Student: A lone methionine sits among the arginines of a helical site on the OsmC family protein from Mycobacterium kubicae. What suits that surface?

The target is: MTELWVERTGTRRYTGHSSRGAQVLIGSEDVDGVFTPGELLKIALAACSGMSSDQPLARRLGDGYQAVVKVSGAADREQERYPLLQETLELDLSGLSEEEKDRVRLVVERAVDAVCTVGRTLKSGTEVKFEVADVG

The starting minibinder is: GADERLARQFWDYLVALAEEFEEEYAGQGPSDDQIFDLAAAELRRGYLMNDATEESVRLFERVERILRRAYREYAREKRRQ

Predicted starting complex, target first:
Amino acid sequence: MTELWVERTGTRRYTGHSSRGAQVLIGSEDVDGVFTPGELLKIALAACSGMSSDQPLARRLGDGYQAVVKVSGAADREQERYPLLQETLELDLSGLSEEEKDRVRLVVERAVDAVCTVGRTLKSGTEVKFEVADVG
Amino acid sequence: GADERLARQFWDYLVALAEEFEEEYAGQGPSDDQIFDLAAAELRRGYLMNDATEESVRLFERVERILRRAYREYAREKRRQ
Repeated sequence: MTELWVERTGTRRYTGHSSRGAQVLIGSEDVDGVFTPGELLKIALAACSGMSSDQPLARRLGDGYQAVVKVSGAADREQERYPLLQETLELDLSGLSEEEKDRVRLVVERAVDAVCTVGRTLKSGTEVKFEVADVG
Repeated sequence: GADERLARQFWDYLVALAEEFEEEYAGQGPSDDQIFDLAAAELRRGYLMNDATEESVRLFERVERILRRAYREYAREKRRQ
């Protein structure tokens, strides 16, 4: 099972790690070259949506197709949450007929709805447990 | 139960995949089960994309059997129209 952790490297700076050797730099918005935690949440959603649709899109558009998933959503400062996250999957569909474009939109929407775990988690909410452990 | 709920979650996507494979392979006269196998394989890869475990694989295999029975009935009914 993959282990995940973040390790503090400075004031409001962390490095995320996985037992598979992945890393990500995390910090405050004013630090160049790092993601904030809220940005990583949005990036995880966008990537999951793109990956959920990858095979159907590659089959129709070719293995070298280009795609960008843009994502946005402002925090509600009174509730300290993101009440709405918006995504747009951007594709070049100019080589397809209108009927074919409609089929692409449909299969992608169904794929994301069925298998995007990150999206389904955000839409339903999830329980979070937190504790402080003294390891000294 | 949970197997039937997950089958319902996957159904619309499975049918969309099957329709794409029916169109792609129309000239070869594929059976309903051959079309289902192609659609289910793609669904499986999407479902197991994140945290695949032995338990989730077995769950998918149980759900796949439910989907196959439903697909056979659906495909039969579709041909009668």

Tutor: Every structure and change in binding here is computed, and none is measured. We compare each candidate with the template, meaning the best design so far. Mutations are always in the binder.

Student: Glu23 forms a salt bridge with target Arg103, and Gly46 grazes target Val115. With E23H and G46L, is predicted binding increased, decreased or unchanged?

Tutor: Decreased, with no reliable placement of the binder. Losing the bridge or crowding the interface with leucine could be responsible.

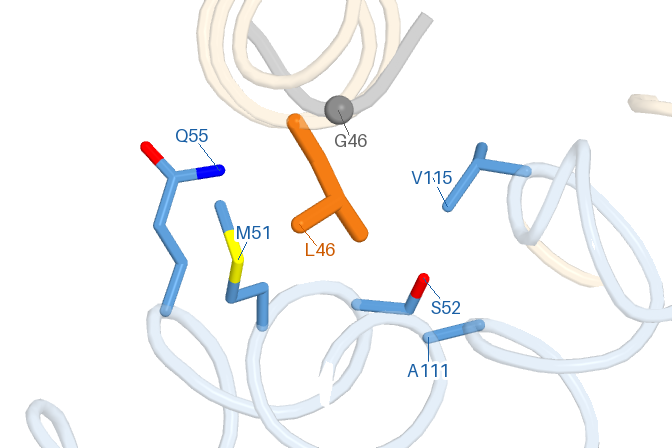
G46L is shown near target Met51, Gln55 and Val115, with the old residue gray, the new orange and the target's blue. Here and below, any dashes link polar atoms that lie close in one sampled model; the text goes by what most predictions agree on, which may be fewer bonds.

Student: Binder Arg8 has no lasting target contact. What would you anticipate from R8E?

Tutor: Essentially no predicted change. Glutamate finds no partner either, which probably makes the charge reversal harmless.

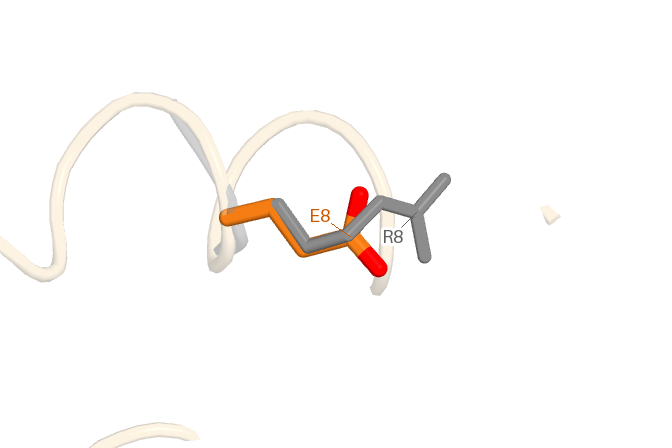
R8E is shown with no target residue close enough to draw.

Student: Arg45 hydrogen-bonds to target Gln55 and rests against it. Might R45Y weaken predicted binding?

Tutor: It comes out about equivalent, so the template stays. Tyrosine keeps the packing without the hydrogen bond, suggesting that bond is dispensable here.

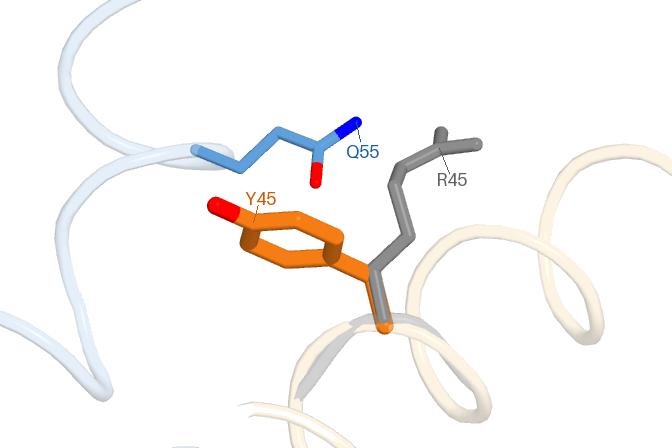
R45Y is shown beside target Gln55.

Student: Glu42 lies against target Gln55 and Pro56 and pairs with Arg59, while Tyr47 brushes target Val115. Do E42L and Y47F make a weaker or stronger partner?

Tutor: Far weaker, the prediction suggests, with no dependable pose. Leucine cannot replace the salt bridge, a plausible cause, though neither mutation is isolated.

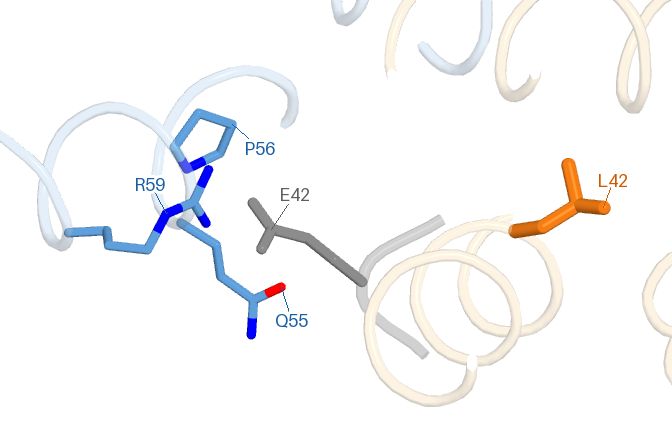
E42L is overlaid on the earlier pose beside target Gln55, Pro56 and Arg59.

Student: Gln9 hydrogen-bonds to target Arg120 and the Ala114 backbone. What is the predicted consequence of Q9K with Y47L?

Tutor: None, essentially. Lys9 pairs with target Asp113 and Leu47 meets target Val115, but binder Arg45 and Met49 lose contacts. Gains and losses may cancel.

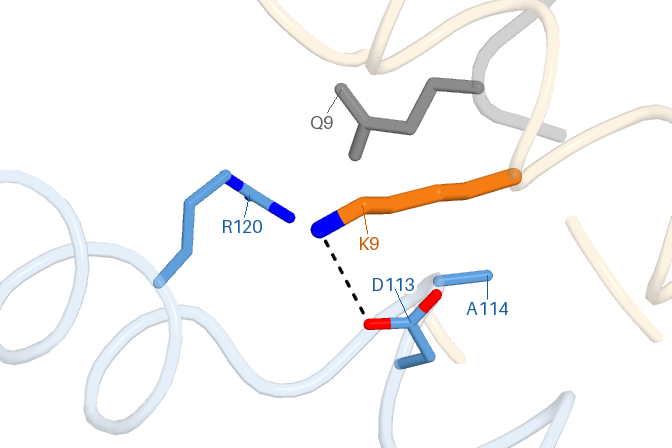
Q9K is shown with target Asp113, Ala114 and Arg120.

Student: Glu20 bridges target Arg59 and Arg60, Glu23 and Glu42 have their own bridges, and Leu43 skims target Val115. How would you classify E20D, E23M, E42A and L43E together?

Tutor: Predicted binding is greatly decreased, and the pose is uncertain. Removing two acids that face arginines may be the main cost.

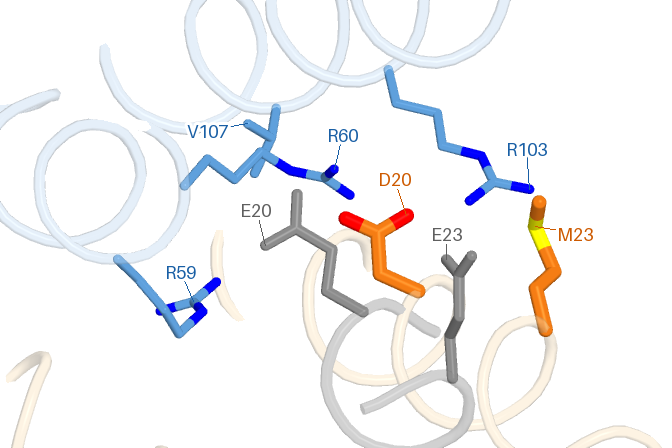
E20D and E23M are overlaid on the earlier pose near target Arg59, Arg60 and Arg103.

Student: Gln9 and Arg45 make hydrogen bonds, Glu24 grazes target Arg59, and Met49 covers target Met51 and Ser52. What would you expect from Q9S, E24L, R45F and M49I?

Tutor: A predicted decline. Ser9 bonds to target Asp113 and Leu24 meets target Arg60, but Phe45 and Ile49 hardly reach the surface. Binder Tyr13 also loses some packing, so the losses seem to dominate.

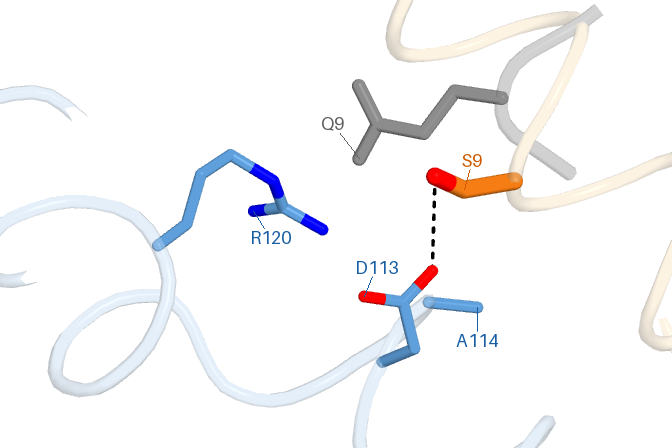
Q9S is shown with target Asp113, Ala114 and Arg120.

Student: I wonder whether E42D, shortening the acid against target Gln55, Pro56 and Arg59, makes a weaker binder.

Tutor: Yes, weaker in the model. Asp42 keeps the salt bridge but loses the packing, suggesting that reach matters here as well as charge.

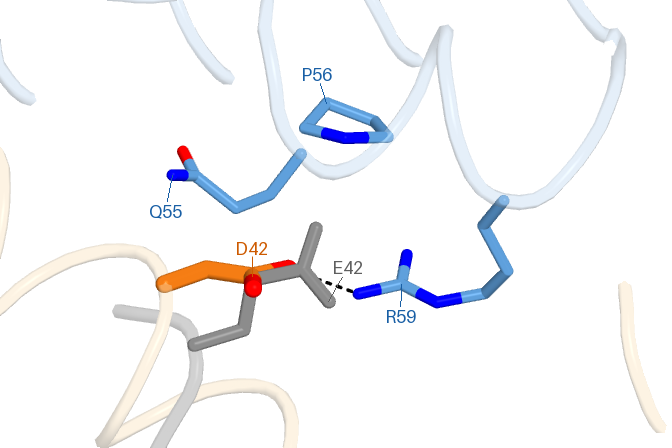
E42D is shown with target Gln55, Pro56 and Arg59.

Student: Glu20 touches target Val107 besides its two arginines, and Gly46 offers little contact. Is the E20M and G46Y candidate weaker or stronger?

Tutor: Weaker, by prediction. Met20 meets target Pro56, and Tyr46 hydrogen-bonds to the target backbone at Met51, Asp54 and Gln55. That apparently cannot repay the lost salt bridges.

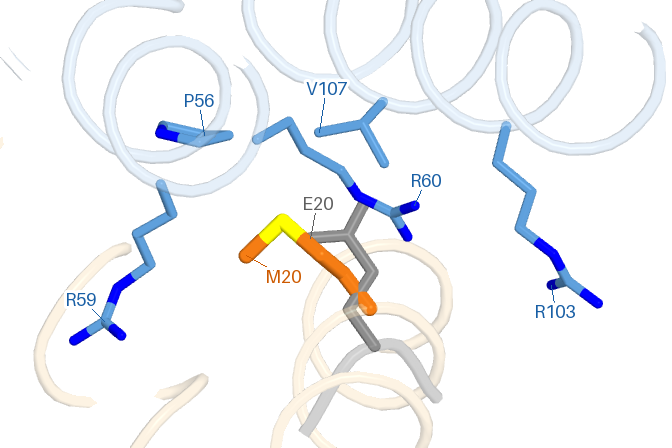
E20M is shown with target Pro56, Arg59 and Arg60.

Student: Tyr13 nestles among target Pro56, Val107, Arg110, Ala111, Ala114 and Val115, while binder Arg5 has no stable partner. What verdict describes R5D, Y13D, E20D and G46A together?

Tutor: Decline. The predicted loss is large, with no trustworthy pose. Burying a charge in that mostly nonpolar patch is probably costly, though four mutations share suspicion.

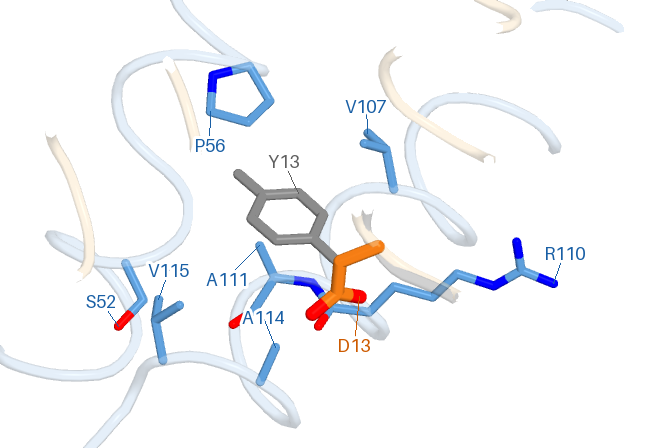
Y13D is overlaid on the earlier pose near target Ala111, Ala114 and Val115.

Student: How would you classify E20D alone, at the acid bridging target Arg59 and Arg60?

Tutor: Predicted binding is increased, and this becomes the template. Asp20 pairs with both arginines and with target Arg103. That arginine also engages binder Glu19 and the Ala16 backbone, releasing Glu23. The shorter acid seems to fit the cluster better, a benefit presumably masked earlier by accompanying mutations.

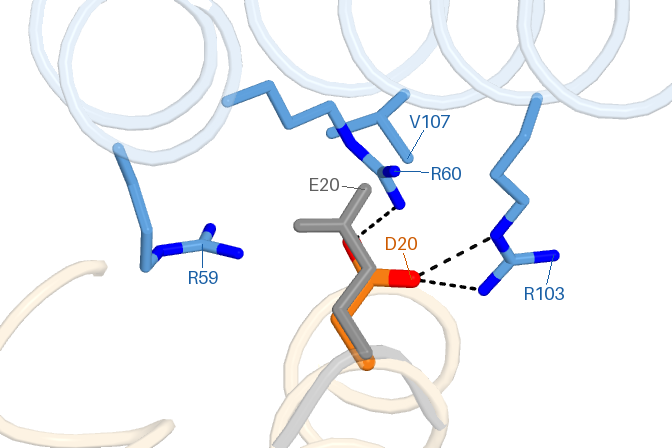
E20D is shown with target Arg59, Arg60 and Arg103.

Student: In this template, Glu22, Arg45, Val57 and Glu64 all lack persistent target contacts. What would you anticipate from E22A, R45S, V57A and E64K?

Tutor: A predicted improvement, and all four carry forward. Ser45 hydrogen-bonds to target Gln55, while the others still have no regular partner. That bond may help, but the contacts cannot assign the credit.

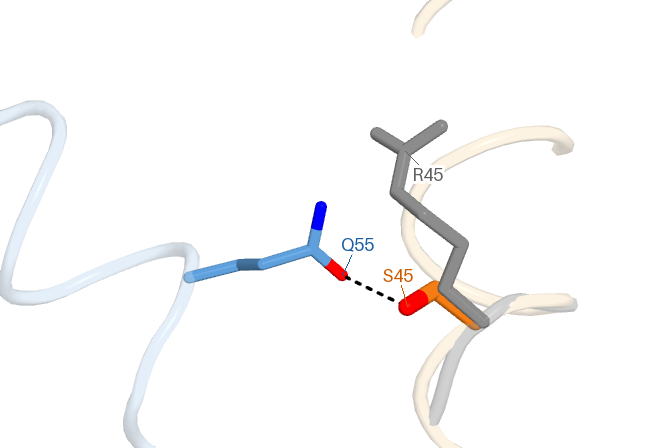
R45S is shown beside target Gln55.

Student: Asp20 now pairs with target Arg60 and Arg103, and Glu42 with target Arg59. Might D20S with E42A make a weaker binder?

Tutor: Yes, far weaker as modelled, without a convincing pose. Neutralizing both acids probably leaves the arginine cluster poorly matched.

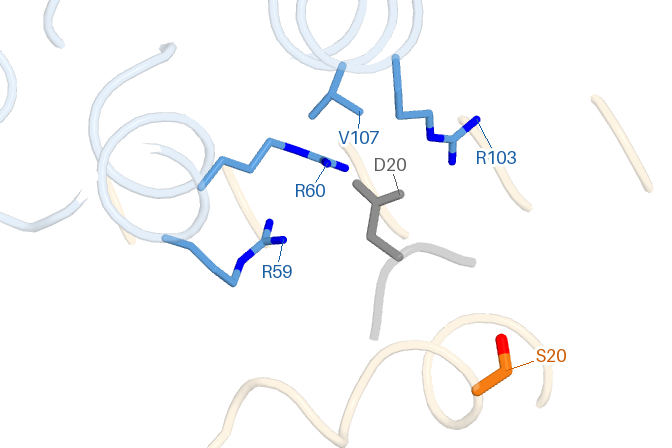
D20S is overlaid on the earlier pose near target Arg59, Arg60 and Arg103.

Student: Does D20E, lengthening the acid between target Arg60 and Arg103, give a weaker or stronger partner?

Tutor: Weaker, it appears from the model. Glu20 returns to target Arg59, Arg60 and Val107. Target Arg103 regains binder Glu23 but loses positions 16, 19 and 20, supporting the idea that aspartate organizes that network.

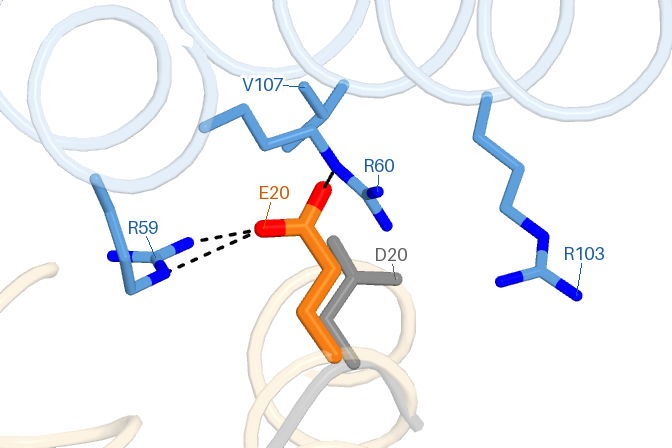
D20E is shown with target Arg59, Arg60, Arg103 and Val107.

Student: Glu24 only brushes target Arg59, as Leu43 does target Val115. What follows from E24R with L43F?

Tutor: Decline, predicted to be steep. Phe43 settles against Val115, but Arg24 brings positive charge near target Arg60, and binder Gln9 loses its bond to the target backbone. Repulsion is a likely contributor, though the larger ring may also interfere.

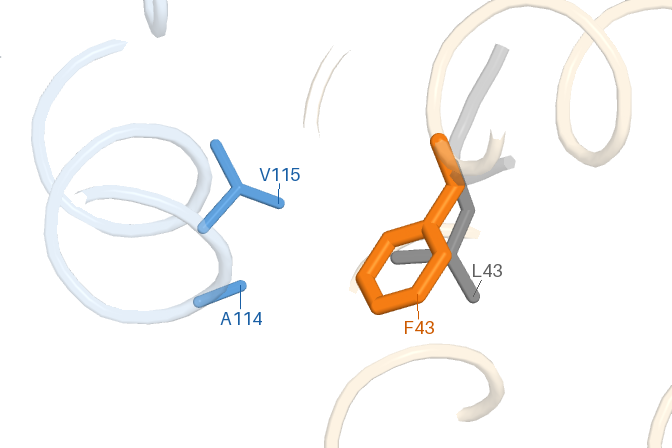
L43F is shown with target Ala114 and Val115.

Student: Tyr13 rests on target Arg110, Ala111, Ala114 and Val115, and Glu19 pairs with target Arg103. How would you classify Y13N with E19Y?

Tutor: Computed binding is sharply decreased, and no pose is reliable. Small, polar asparagine probably covers the patch poorly, and tyrosine cannot supply the lost charge.

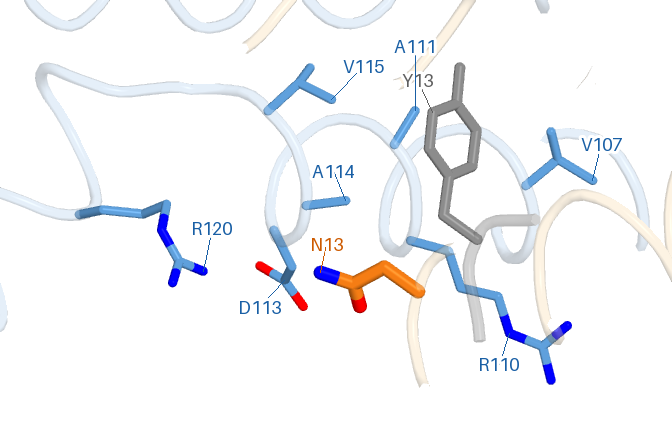
Y13N is shown with target Arg110, Ala111, Ala114 and Val115.

Student: What would you expect from Y13L and E19V, replacing that same ring and acid?

Tutor: A predicted decline, though less severe. Leu13 keeps the patch except for target Val115, and Val19 touches target Arg103 without a salt bridge. Nonpolar contact seems only a partial substitute, but the two effects cannot be separated.

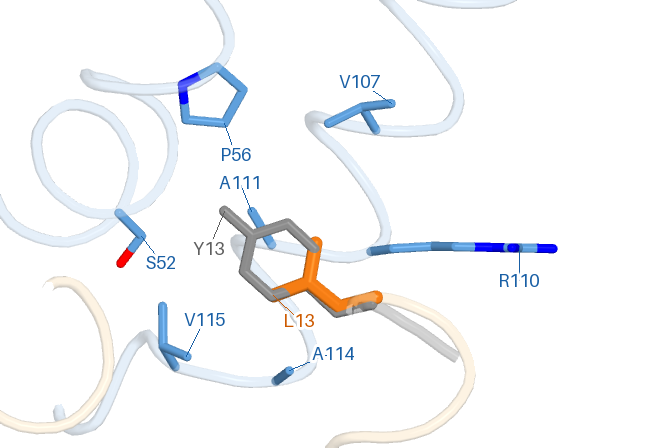
Y13L is shown with target Arg110, Ala111, Ala114 and Val115.

Student: Ala16 bonds through its backbone to target Arg103, and Met49, in a loop, lies on target Met51 and Ser52. Might A16V with M49I weaken binding?

Tutor: It is predicted to be stronger, in fact, and both join the template. Val16 keeps the bond and adds packing against target Leu106 and Val107. Ile49 retains Met51, and binder Asn50 reaches target Thr117. Better nonpolar fit at either place could explain the gain.

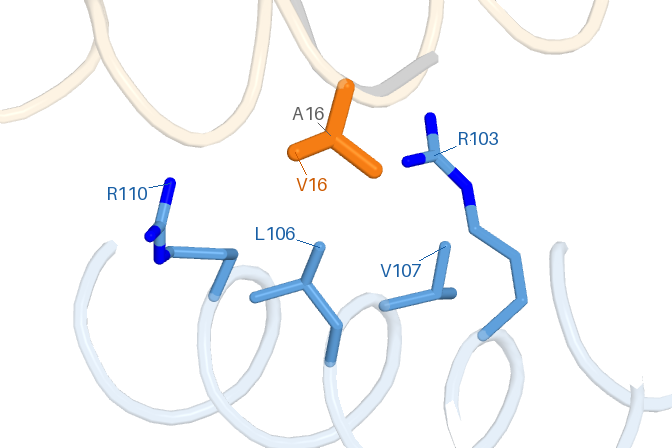
A16V is shown with target Arg103, Leu106 and Val107.

Student: Ile49 leans on target Met51. What is the predicted consequence of I49S?

Tutor: Decline. Ser49 holds no lasting contact, and binder Asn50 leaves target Thr117. A larger nonpolar side chain probably seats this loop.

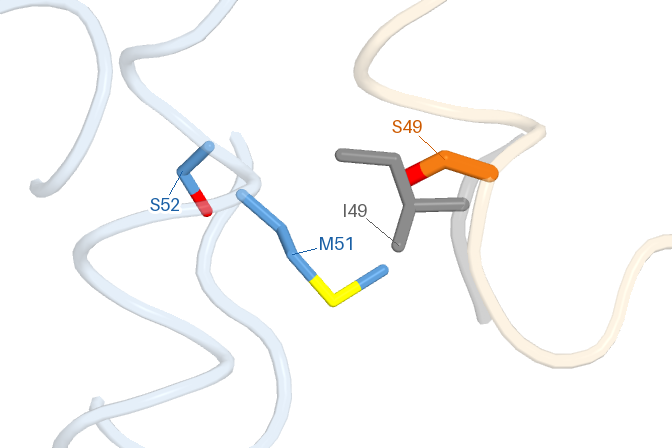
I49S is shown with target Met51 and Ser52.

Student: Which design is best overall?

Tutor: The template carrying A16V, E20D, E22A, R45S, M49I, V57A and E64K. It is predicted to bind far better than the start, with a confidently modelled interface.

Its sequence is: GADERLARQFWDYLVVLAEDFAEEYAGQGPSDDQIFDLAAAELRSGYLINDATEESARLFERVKRILRRAYREYAREKRRQ

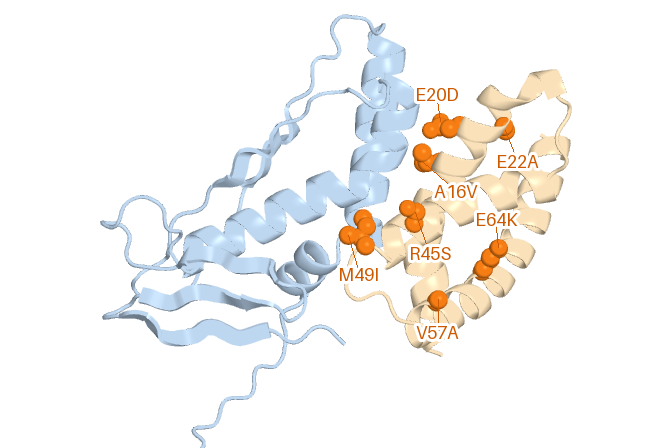
The final complex is shown with the target pale blue, the binder pale orange and the mutated side chains as orange spheres.

Student: What does this target want from a binder?

Tutor: The predictions favor acids of the proper length facing target Arg59, Arg60 and Arg103: a short Asp20 and a longer Glu42, supported by Glu19. They favor Tyr13 over the target's alanine and valine patch, Val16 against target Leu106 and Val107, and a nonpolar residue at 49 against target Met51. Binder Gln9 and Ser45 add hydrogen bonds, though those positions seem more tolerant.

The candidates that fare worst in the predictions remove the acid at 42, put a small polar residue at 13, or bring positive charge near target Arg60. Each carries other mutations too, so avoiding those changes is an inference.